# Mutating a minibinder against a DinB-like domain-containing protein

Target, a DinB-like domain-containing protein: MSDLKLIEAYKSDLQNYSLEQLRYLTVEGVWSIGQMYDHVILVAIEYLDNVETCAISKEEQKLGKTEFGEHLYKIGGFPPIKIKLPDELNTPPSNSDSKEDLMSRLNQVMQRLRKWESKVDSINPNYKVKHEGFGWLNAREWFDLVGMHFRHHLRQKCELEQKVFNA

Starting binder, 76 residues: MKKIELTLEEAEAVVNYFVGYEPSSPSKLKLIEKVLEKYKDNEDFSDLLSALKSVLDGYSKEEVKDYLKFVFKSLK

Folding the sequences together gives this model.
């Protein structure tokens, strides 16, 4: 439940940004608030699509998580690191989305999370989708990754807000 | 909580070193030593390296590079 409350807070804050605040770019290599929202929404959609793939699976997977994937779930979140990727690997998220588009897509994410919250544990835990870095993940694990990723971005979100609220 | 900040180059160099590859140049070794010294008492860094080494032991340099790209992109 705390993950849904967190994502609801993201939604509430999105309603209150002006378009100027949403798209404000400070320095090269630092995302706008809108880019951050586009990013977390797109990642959530990918993870939820994999929950649904697990739900319709008919074949069991014996393989599990990589040792790195096991570490991620042991600590219950993304590790506290920041990696600077080279530009060719680091396509920036969209900075041209309307607030209405971001809100509509975030509402869809929230609806899908509510749908699966009560159902994900009924999916066979041996139905899995492979994550290239974390290994084979089942529906519960893909579902949990959504909240973990929103939590991962909380510090960035606060820092970006401070820059636009204090401007 | 100490934040760990690395470039992909730094992470690749350190991981290759830990899985047994010799640094390609003295400047690469110096880069590795600076990163290791900076985070020598950071338990999160040590745990991260141990987890990555466990996955990547026996991988070629190309496979190490490809895996790190996927993982670090996922950590964005």
């Amino acid at each position: 439940m705390s993950d849904l409350k967190l994502i609801e807070a993201y939604k509430s804050d999105l309603q209150n940004y002006s378009l100027e605040q949403l798209r404000y770019l400070t320095v090269e290599g630092v995302w706008s608030i809108g880019q951050m929202y586009d990013h977390v929404i797109l990642v959530a959609i990918e993870y939820l699509d994999n929950v649904e793939t697990c739900a319709i699976s008919k074949e069991e997977q014996k393989l599990g998580k990589t040792e790195f994937g096991e570490h991620l779930y042991k600590i219950g979140g993304f590790p506290p690191i920041k990696i600077k990727l080279p530009d060719e690997l680091n396509t920036p998220p969209s900075n041209s989305d309307s607030k209405e588009d971001l809100m509509s897509r975030l509402n869809q994410v929230m609806q899908r999370l509510r749908k699966w919250e009560s159902k994900v544990d009924s999916i066979n835990p041996n139905y899995k989708v492979k994550h290239e870095g974390f290994g084979w993940l089942n529906a519960r694990e893909w579902f949990d990754l959504v909240g973990m990723h929103f939590r991962h971005h909380l510090r960035q979100k606060c820092e970006l807000e401070q820059k636009v609220f204090n401007a | 909580m100490k934040k760990i900040e690395l470039t992909l180059e730094e992470a690749e160099a350190v991981v290759n070193y830990f899985v047994g590859y010799e640094p390609s140049s003295p400047s690469k070794l110096k880069l590795i030593e600076k990163v290791l010294e900076k985070y020598k008492d950071n338990e999160d860094f040590s745990d991260l390296l141990s987890a990555l080494k466990s996955v990547l032991d026996g991988y070629s340099k190309e496979e190490v590079k490809d895996y790190l790209k996927f993982v670090f992109k996922s950590l964005k």

The site combines an exposed strand edge with a largely nonpolar surface. Binder Ile4, Leu6 and Leu8 form backbone hydrogen bonds along target Pro80, Lys82 and Lys84. The binder's third helix lies against target Glu67, Phe68 and His71, while its fourth helix and tail reach target Phe78, Gly133 and a cluster of histidines.

All structures and changes in binding described here are computed, not measured.

## Design 1: Lys3

With leucine in place of binder Lys3, predicted binding gets much better. The lysine sits beside target Lys82, putting two positive charges close together. Leucine keeps contact with that residue and also meets target Ile81 and Arg155, although binder Leu48 loses touch with target Ile81. The gain probably comes from relieving repulsion and adding nonpolar packing. This becomes the working design, the basis for further mutation and comparison.

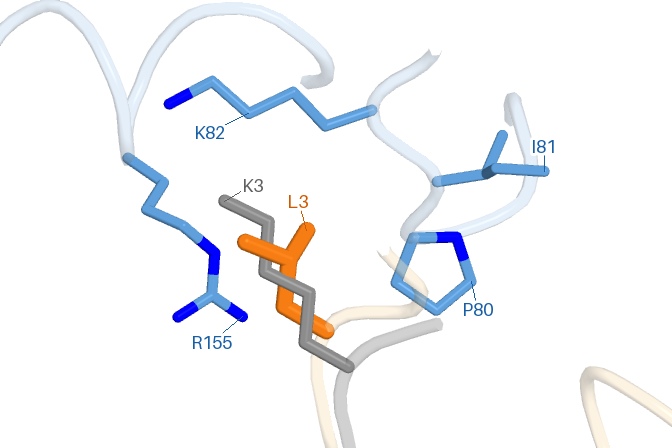
Leucine (orange) in place of binder Lys3 (gray), with target Pro80, Ile81, Lys82 and Arg155 (blue). These views use one predicted model apiece and draw its polar contacts as dashes; a bond that most other predictions lack is treated as absent in the text.

## Design 2: Ile4, Phe70, Leu75

Proline in place of binder Ile4, tyrosine in place of Phe70 and glycine in place of Leu75 are evaluated together, and the result is a far looser predicted binder than the working design. No reliable bound arrangement emerges, so only the old contacts offer clues. Proline lacks the amide hydrogen that Ile4 can use in strand pairing, and glycine removes a side chain resting on target Phe68, Phe78 and Pro79. Either could be costly, as could the new hydroxyl near target His131 and Glu132. None is kept.

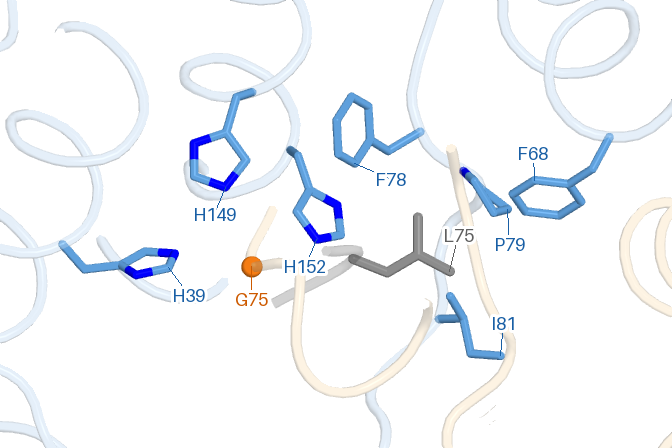
Glycine in place of binder Leu75, overlaid on the earlier pose, with target Phe68, Phe78, Pro79 and His152.

## Design 3: Thr7

Tyrosine in place of binder Thr7 is predicted to leave the binder much less able to bind. Threonine only grazes target Lys84, yet the variant cannot be placed on the target with confidence. A bulky ring may disturb the neighboring strand pairing, but the contacts do not establish a cause. Thr7 stays.

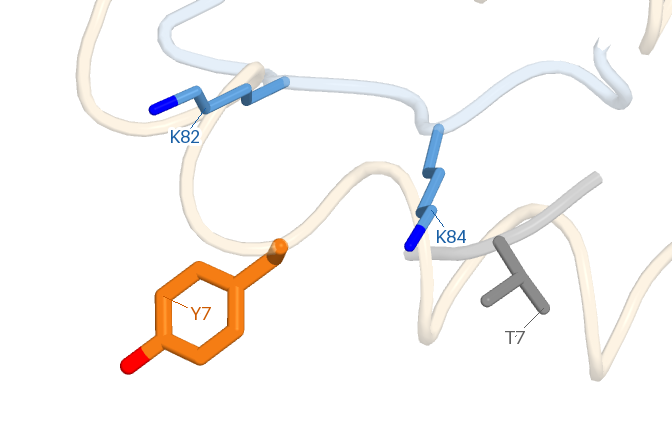
Tyrosine in place of binder Thr7, overlaid on the earlier pose, with target Lys82 and Lys84.

## Design 4: Ala51, Tyr67, Lys69

If the binder is given asparagine in place of Ala51, valine in place of Tyr67 and tyrosine in place of Lys69, it is expected to bind far worse. The complex is too uncertain to show new contacts. Ala51 fits against target Phe68 and His71, where a larger, polar group may be unwelcome. Valine cannot reproduce the hydrogen bond from Tyr67 to the backbone of target Gly133, and replacing Lys69 may disturb packing with target Leu89. The effects cannot be separated, and all are dropped.

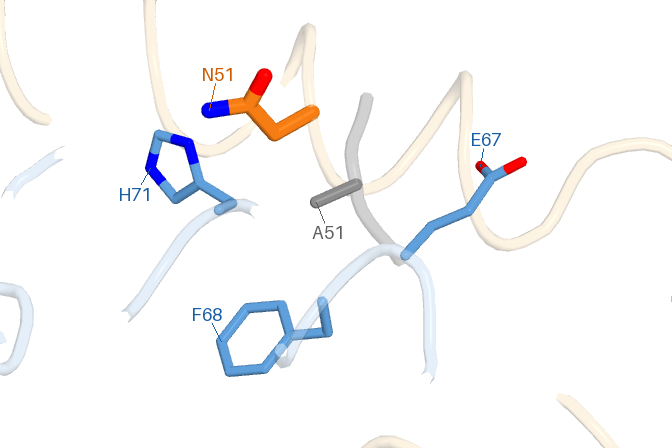
Asparagine in place of binder Ala51, with target Glu67, Phe68 and His71.

## Design 5: Leu48

Carrying methionine in place of Leu48, the binder improves on the working design in predicted binding. Leucine meets only target Phe68, whereas methionine also reaches target Pro79 and Ile81. Binder Leu75 gains contact with target Ile81 too. The longer, flexible chain seems to fill this nonpolar patch better than a branched one. Met48 joins the working design.

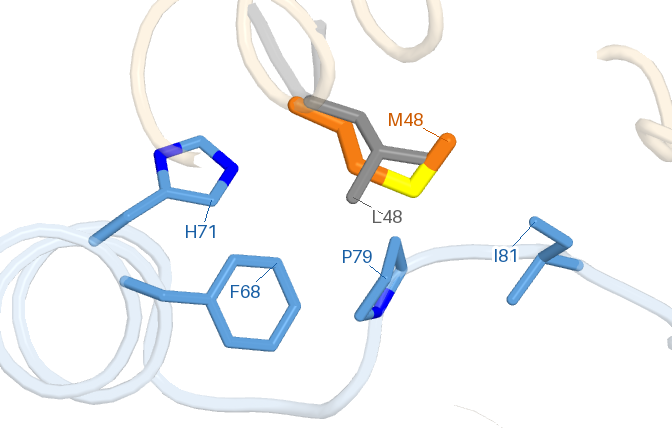
Methionine in place of binder Leu48, with target Phe68, His71, Pro79 and Ile81.

## Design 6: Lys69, Val71, Leu75

For histidine in place of binder Lys69, tyrosine in place of Val71 and serine in place of Leu75, the computed binding outlook is strongly negative. No dependable model of the complex results. Beforehand, Lys69 touches target Leu89, Val71 sits against target Phe68 and Gly133, and Leu75 covers target Phe78, Pro79 and Ile81. Tyrosine may crowd its space, while serine puts a small polar group on a hydrophobic surface. Neither explanation is tested alone, and the working design is unchanged.

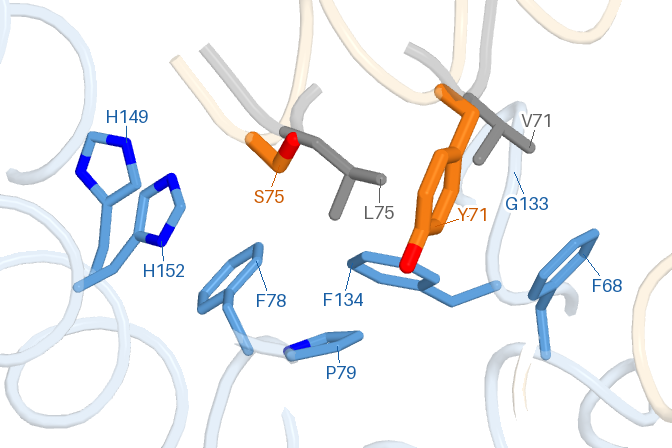
Serine in place of binder Leu75 and tyrosine in place of Val71, with target Phe68, Phe78, Pro79 and Gly133.

## Design 7: Leu8

When it comes to valine in place of binder Leu8, predicted binding gets worse. Both residues hydrogen-bond through the backbone to target Lys84 and touch target Leu85 and Pro86. The differences lie elsewhere: binder Leu3, Lys69 and Val71 lose contact with target Lys82, Leu89 and Gly133, respectively, while binder Leu6 gains target Ile83. Valine, shorter and less suited to a helix, may shift how the binder sits. Leu8 is retained.

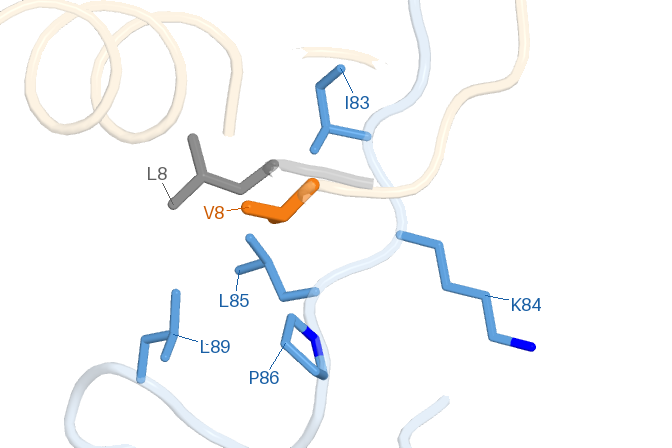
Valine in place of binder Leu8, with target Lys84, Leu85 and Pro86.

## Design 8: Ser54, Val55

Alanine in place of binder Ser54 and serine in place of Val55 give a binder predicted to be about as tight as the working design. Position 54 touches target Glu67 either way. Ser55 trades packing against target Glu67 and Phe68 for hydrogen bonds to their backbone, and binder Met48 loses target Phe68. The polar gains may offset the lost packing. The pair is not adopted.

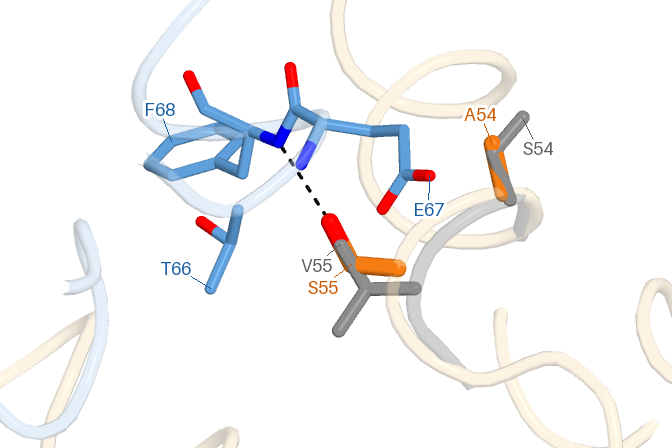
Serine in place of binder Val55 and alanine in place of Ser54, with target Thr66, Glu67 and Phe68.

## Design 9: Ile4, Tyr67, Val71

The variant with tyrosine in place of binder Ile4, phenylalanine in place of Tyr67 and leucine in place of Val71 is predicted to be far less able to bind. Tyr4 preserves the strand pairing and adds packing with target Pro80. Phe67, lacking a hydroxyl, loses the hydrogen bond to target Gly133. Leu71 exchanges target Gly133 for Phe134, and target Ile81 gains binder Leu6 but loses binder Leu75. The missing bond or the added bulk could be responsible. All three are discarded.

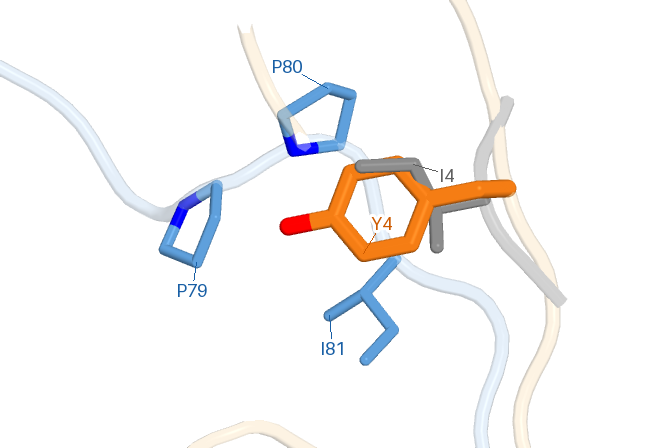
Tyrosine in place of binder Ile4, with target Pro79, Pro80 and Ile81.

## Design 10: Ser54, Ser74, Lys76

Given alanine in place of Ser54, alanine in place of Ser74 and histidine in place of Lys76, the binder is expected to bind better. Ala54 still meets target Glu67. Ala74 gives up a hydrogen bond to target His131 and only brushes its surroundings. His76 stays against target Trp31 and Leu85 but loses the backbone hydrogen bonds to target His39, His149 and His153.

These contacts do not explain the gain, though burying less polar or less charged groups may cost less in shed water. All three mutations enter the working design, with no individual credit.

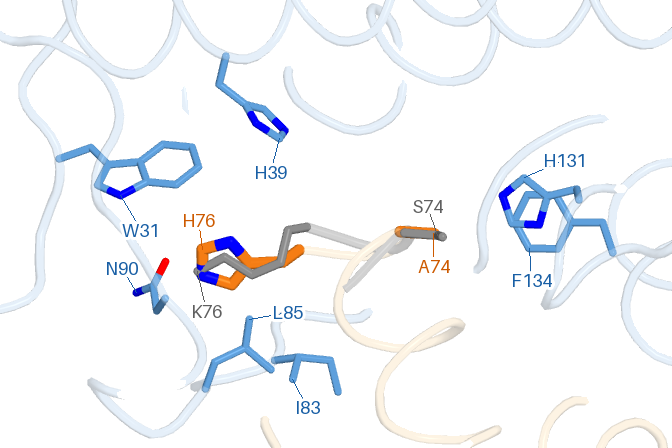
Histidine in place of binder Lys76 and alanine in place of Ser74, with target Trp31, His39, Leu85 and His131.

## Design 11: Asp44, Val71

Carrying tryptophan in place of Asp44 and methionine in place of Val71, the binder is greatly impaired in predicted binding. Trp44 keeps target Pro80 and adds target His71 and Ile75, while Met71 adds target Phe134. Among other shifts, binder Ala51 loses target His71 and binder His76 loses target Leu85. The larger side chains touch more of the target but may unsettle the surrounding fit. Neither is kept.

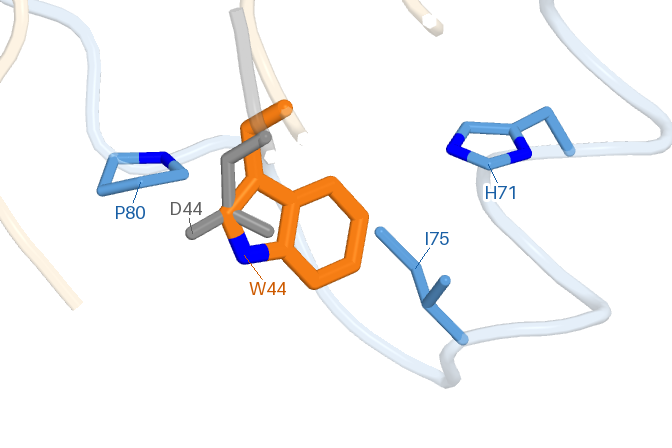
Tryptophan in place of binder Asp44, with target His71, Ile75 and Pro80.

## Design 12: Tyr21, Val55, Phe70

For phenylalanine in place of binder Tyr21, serine in place of Val55 and alanine in place of Phe70, the computed binding outlook is roughly neutral. Position 21 has no lasting target contact. Ser55 again bonds to the backbone of target Glu67 and Phe68, and binder Tyr67 gains a hydrogen bond to target Thr66. Ala70 still touches target Glu132, suggesting that the ring is dispensable in this combination. The working design stays as it is.

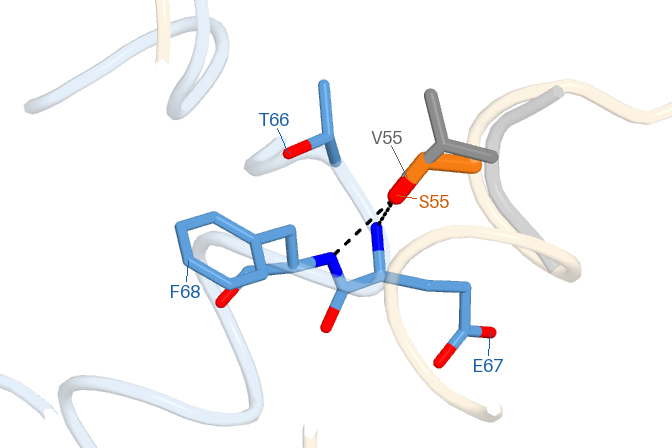
Serine in place of binder Val55, with target Thr66, Glu67 and Phe68.

## Design 13: Asp47, Leu52, Phe72

With serine in place of binder Asp47, phenylalanine in place of Leu52 and isoleucine in place of Phe72, predicted binding gets much worse. Position 47 still skims target His71, position 52 still meets target Phe68, and Ile72 keeps target Ile83 while adding Leu85. Nearby, binder Leu75 trades target Ile81 for Pro79, and binder His76 loses target Leu85 but bonds to target His39. Such modest shifts leave the large loss unexplained, although the binder's internal packing may suffer. The mutations are dropped.

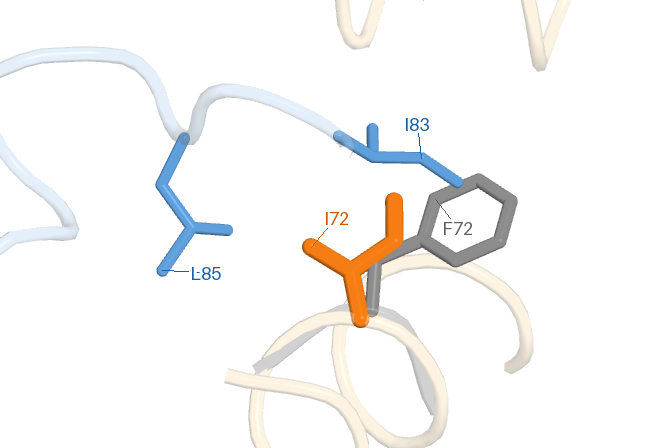
Isoleucine in place of binder Phe72, with target Ile83 and Leu85.

## Design 14: Leu3, Ala74

Glutamate in place of binder Leu3 and lysine in place of Ala74 are evaluated, and the result is a far looser predicted binder. Both form salt bridges, Glu3 with target Arg155 and Lys74 with target Glu46. However, Glu3 also lies near the like charge of target Glu159, and both it and binder Leu75 lose packing with target Ile81. The bridges probably fail to repay the lost packing and the cost of partly burying charges. Neither mutation is carried forward.

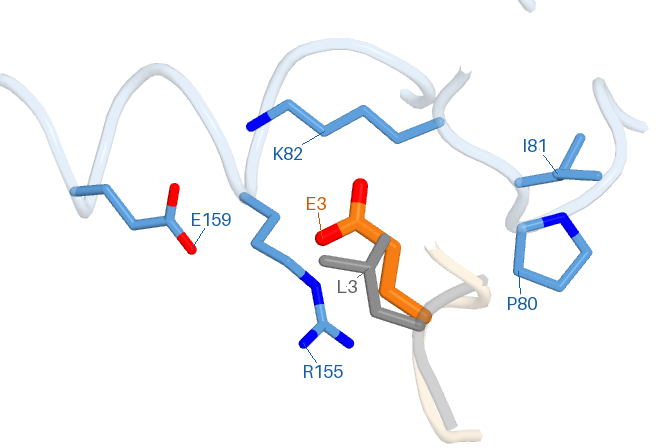
Glutamate in place of binder Leu3, with target Ile81, Lys82, Arg155 and Glu159.

## Design 15: Met1, Leu56

Serine in place of binder Met1 and valine in place of Leu56 are predicted to leave the binder better able to bind. Methionine rests on target Pro80, whereas serine only lightly touches target Pro80 and Arg155. Position 56 makes no persistent target contact before or after. The contacts offer no clear reason for the gain, and either mutation could supply it. Both join the working design.

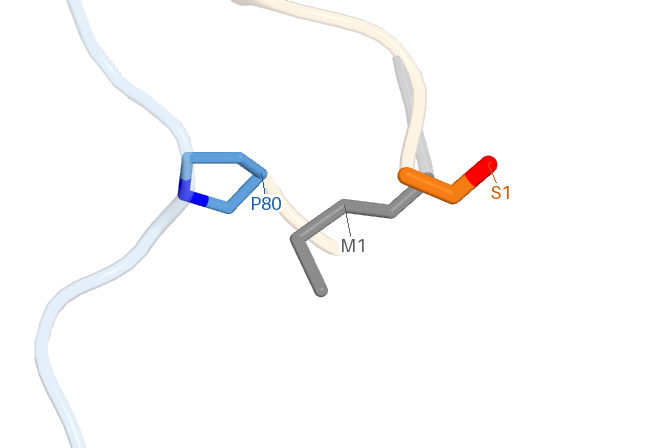
Serine in place of binder Met1, with target Pro80.

## Design 16: Leu29

If the binder is given alanine in place of Leu29, it is expected to bind about the same. Neither side chain at this position in the second helix engages the target consistently, which fits the neutral result. Leu29 stays.

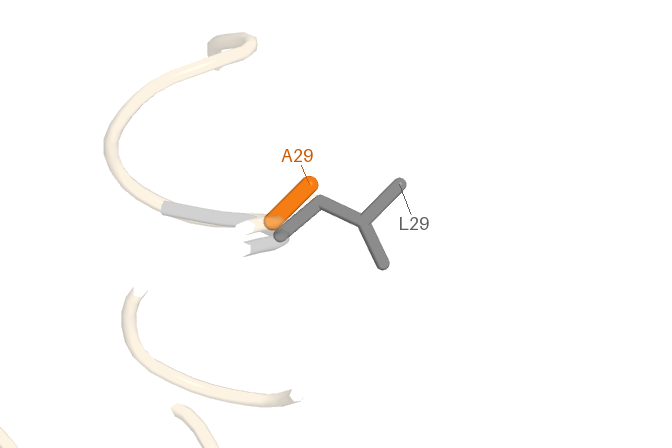
Alanine in place of binder Leu29, with no target residue near enough to draw.

## The final design

Design 15 is the best overall, with a confidently modelled interface and far better predicted binding than the start. It carries Ser1, Leu3, Met48, Ala54, Val56, Ala74 and His76.

Final binder: SKLIELTLEEAEAVVNYFVGYEPSSPSKLKLIEKVLEKYKDNEDFSDMLSALKAVVDGYSKEEVKDYLKFVFKALH

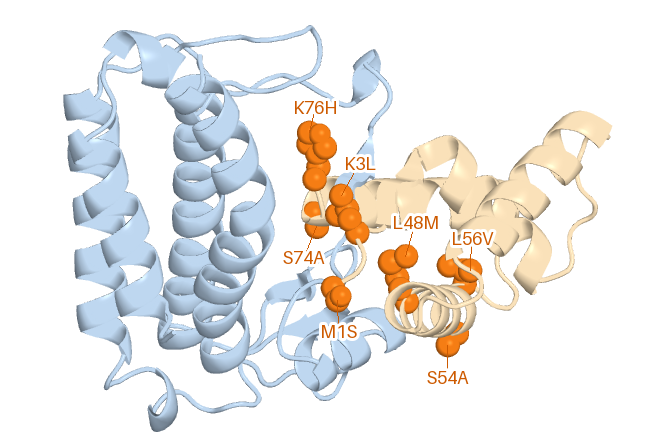
The final complex, with the target pale blue, the binder pale orange and side chains that differ from the start as orange spheres.

## What this target wants from a binder

The predictions favor backbone pairing from binder positions 4, 6 and 8 to the target strand, surrounded by well-fitted nonpolar side chains. The clearest evidence comes from single mutations: leucine over lysine at binder position 3, beside target Ile81 and Lys82; methionine over leucine at 48, against target Pro79 and Ile81; and leucine over valine at 8.

Combined mutations suggest, less firmly, keeping binder Ala51 and Val71 compact against target Phe68, binder Leu75 hydrophobic against target Phe78, and the hydroxyl of binder Tyr67 available to target Gly133. Binder Leu52 and Phe72 are also safer retained. Ala54, Ala74 and His76 are favored as a group, as are Ser1 and Val56, while binder positions 21, 29, 55 and 70 appear to tolerate the substitutions tried.

The predictions disfavor tyrosine at binder position 7, along with designs that put charge at 3 or 74, extra bulk at 71, or a tiny residue at 75. Added contacts, even salt bridges, do not ensure better predicted binding when existing packing is disturbed.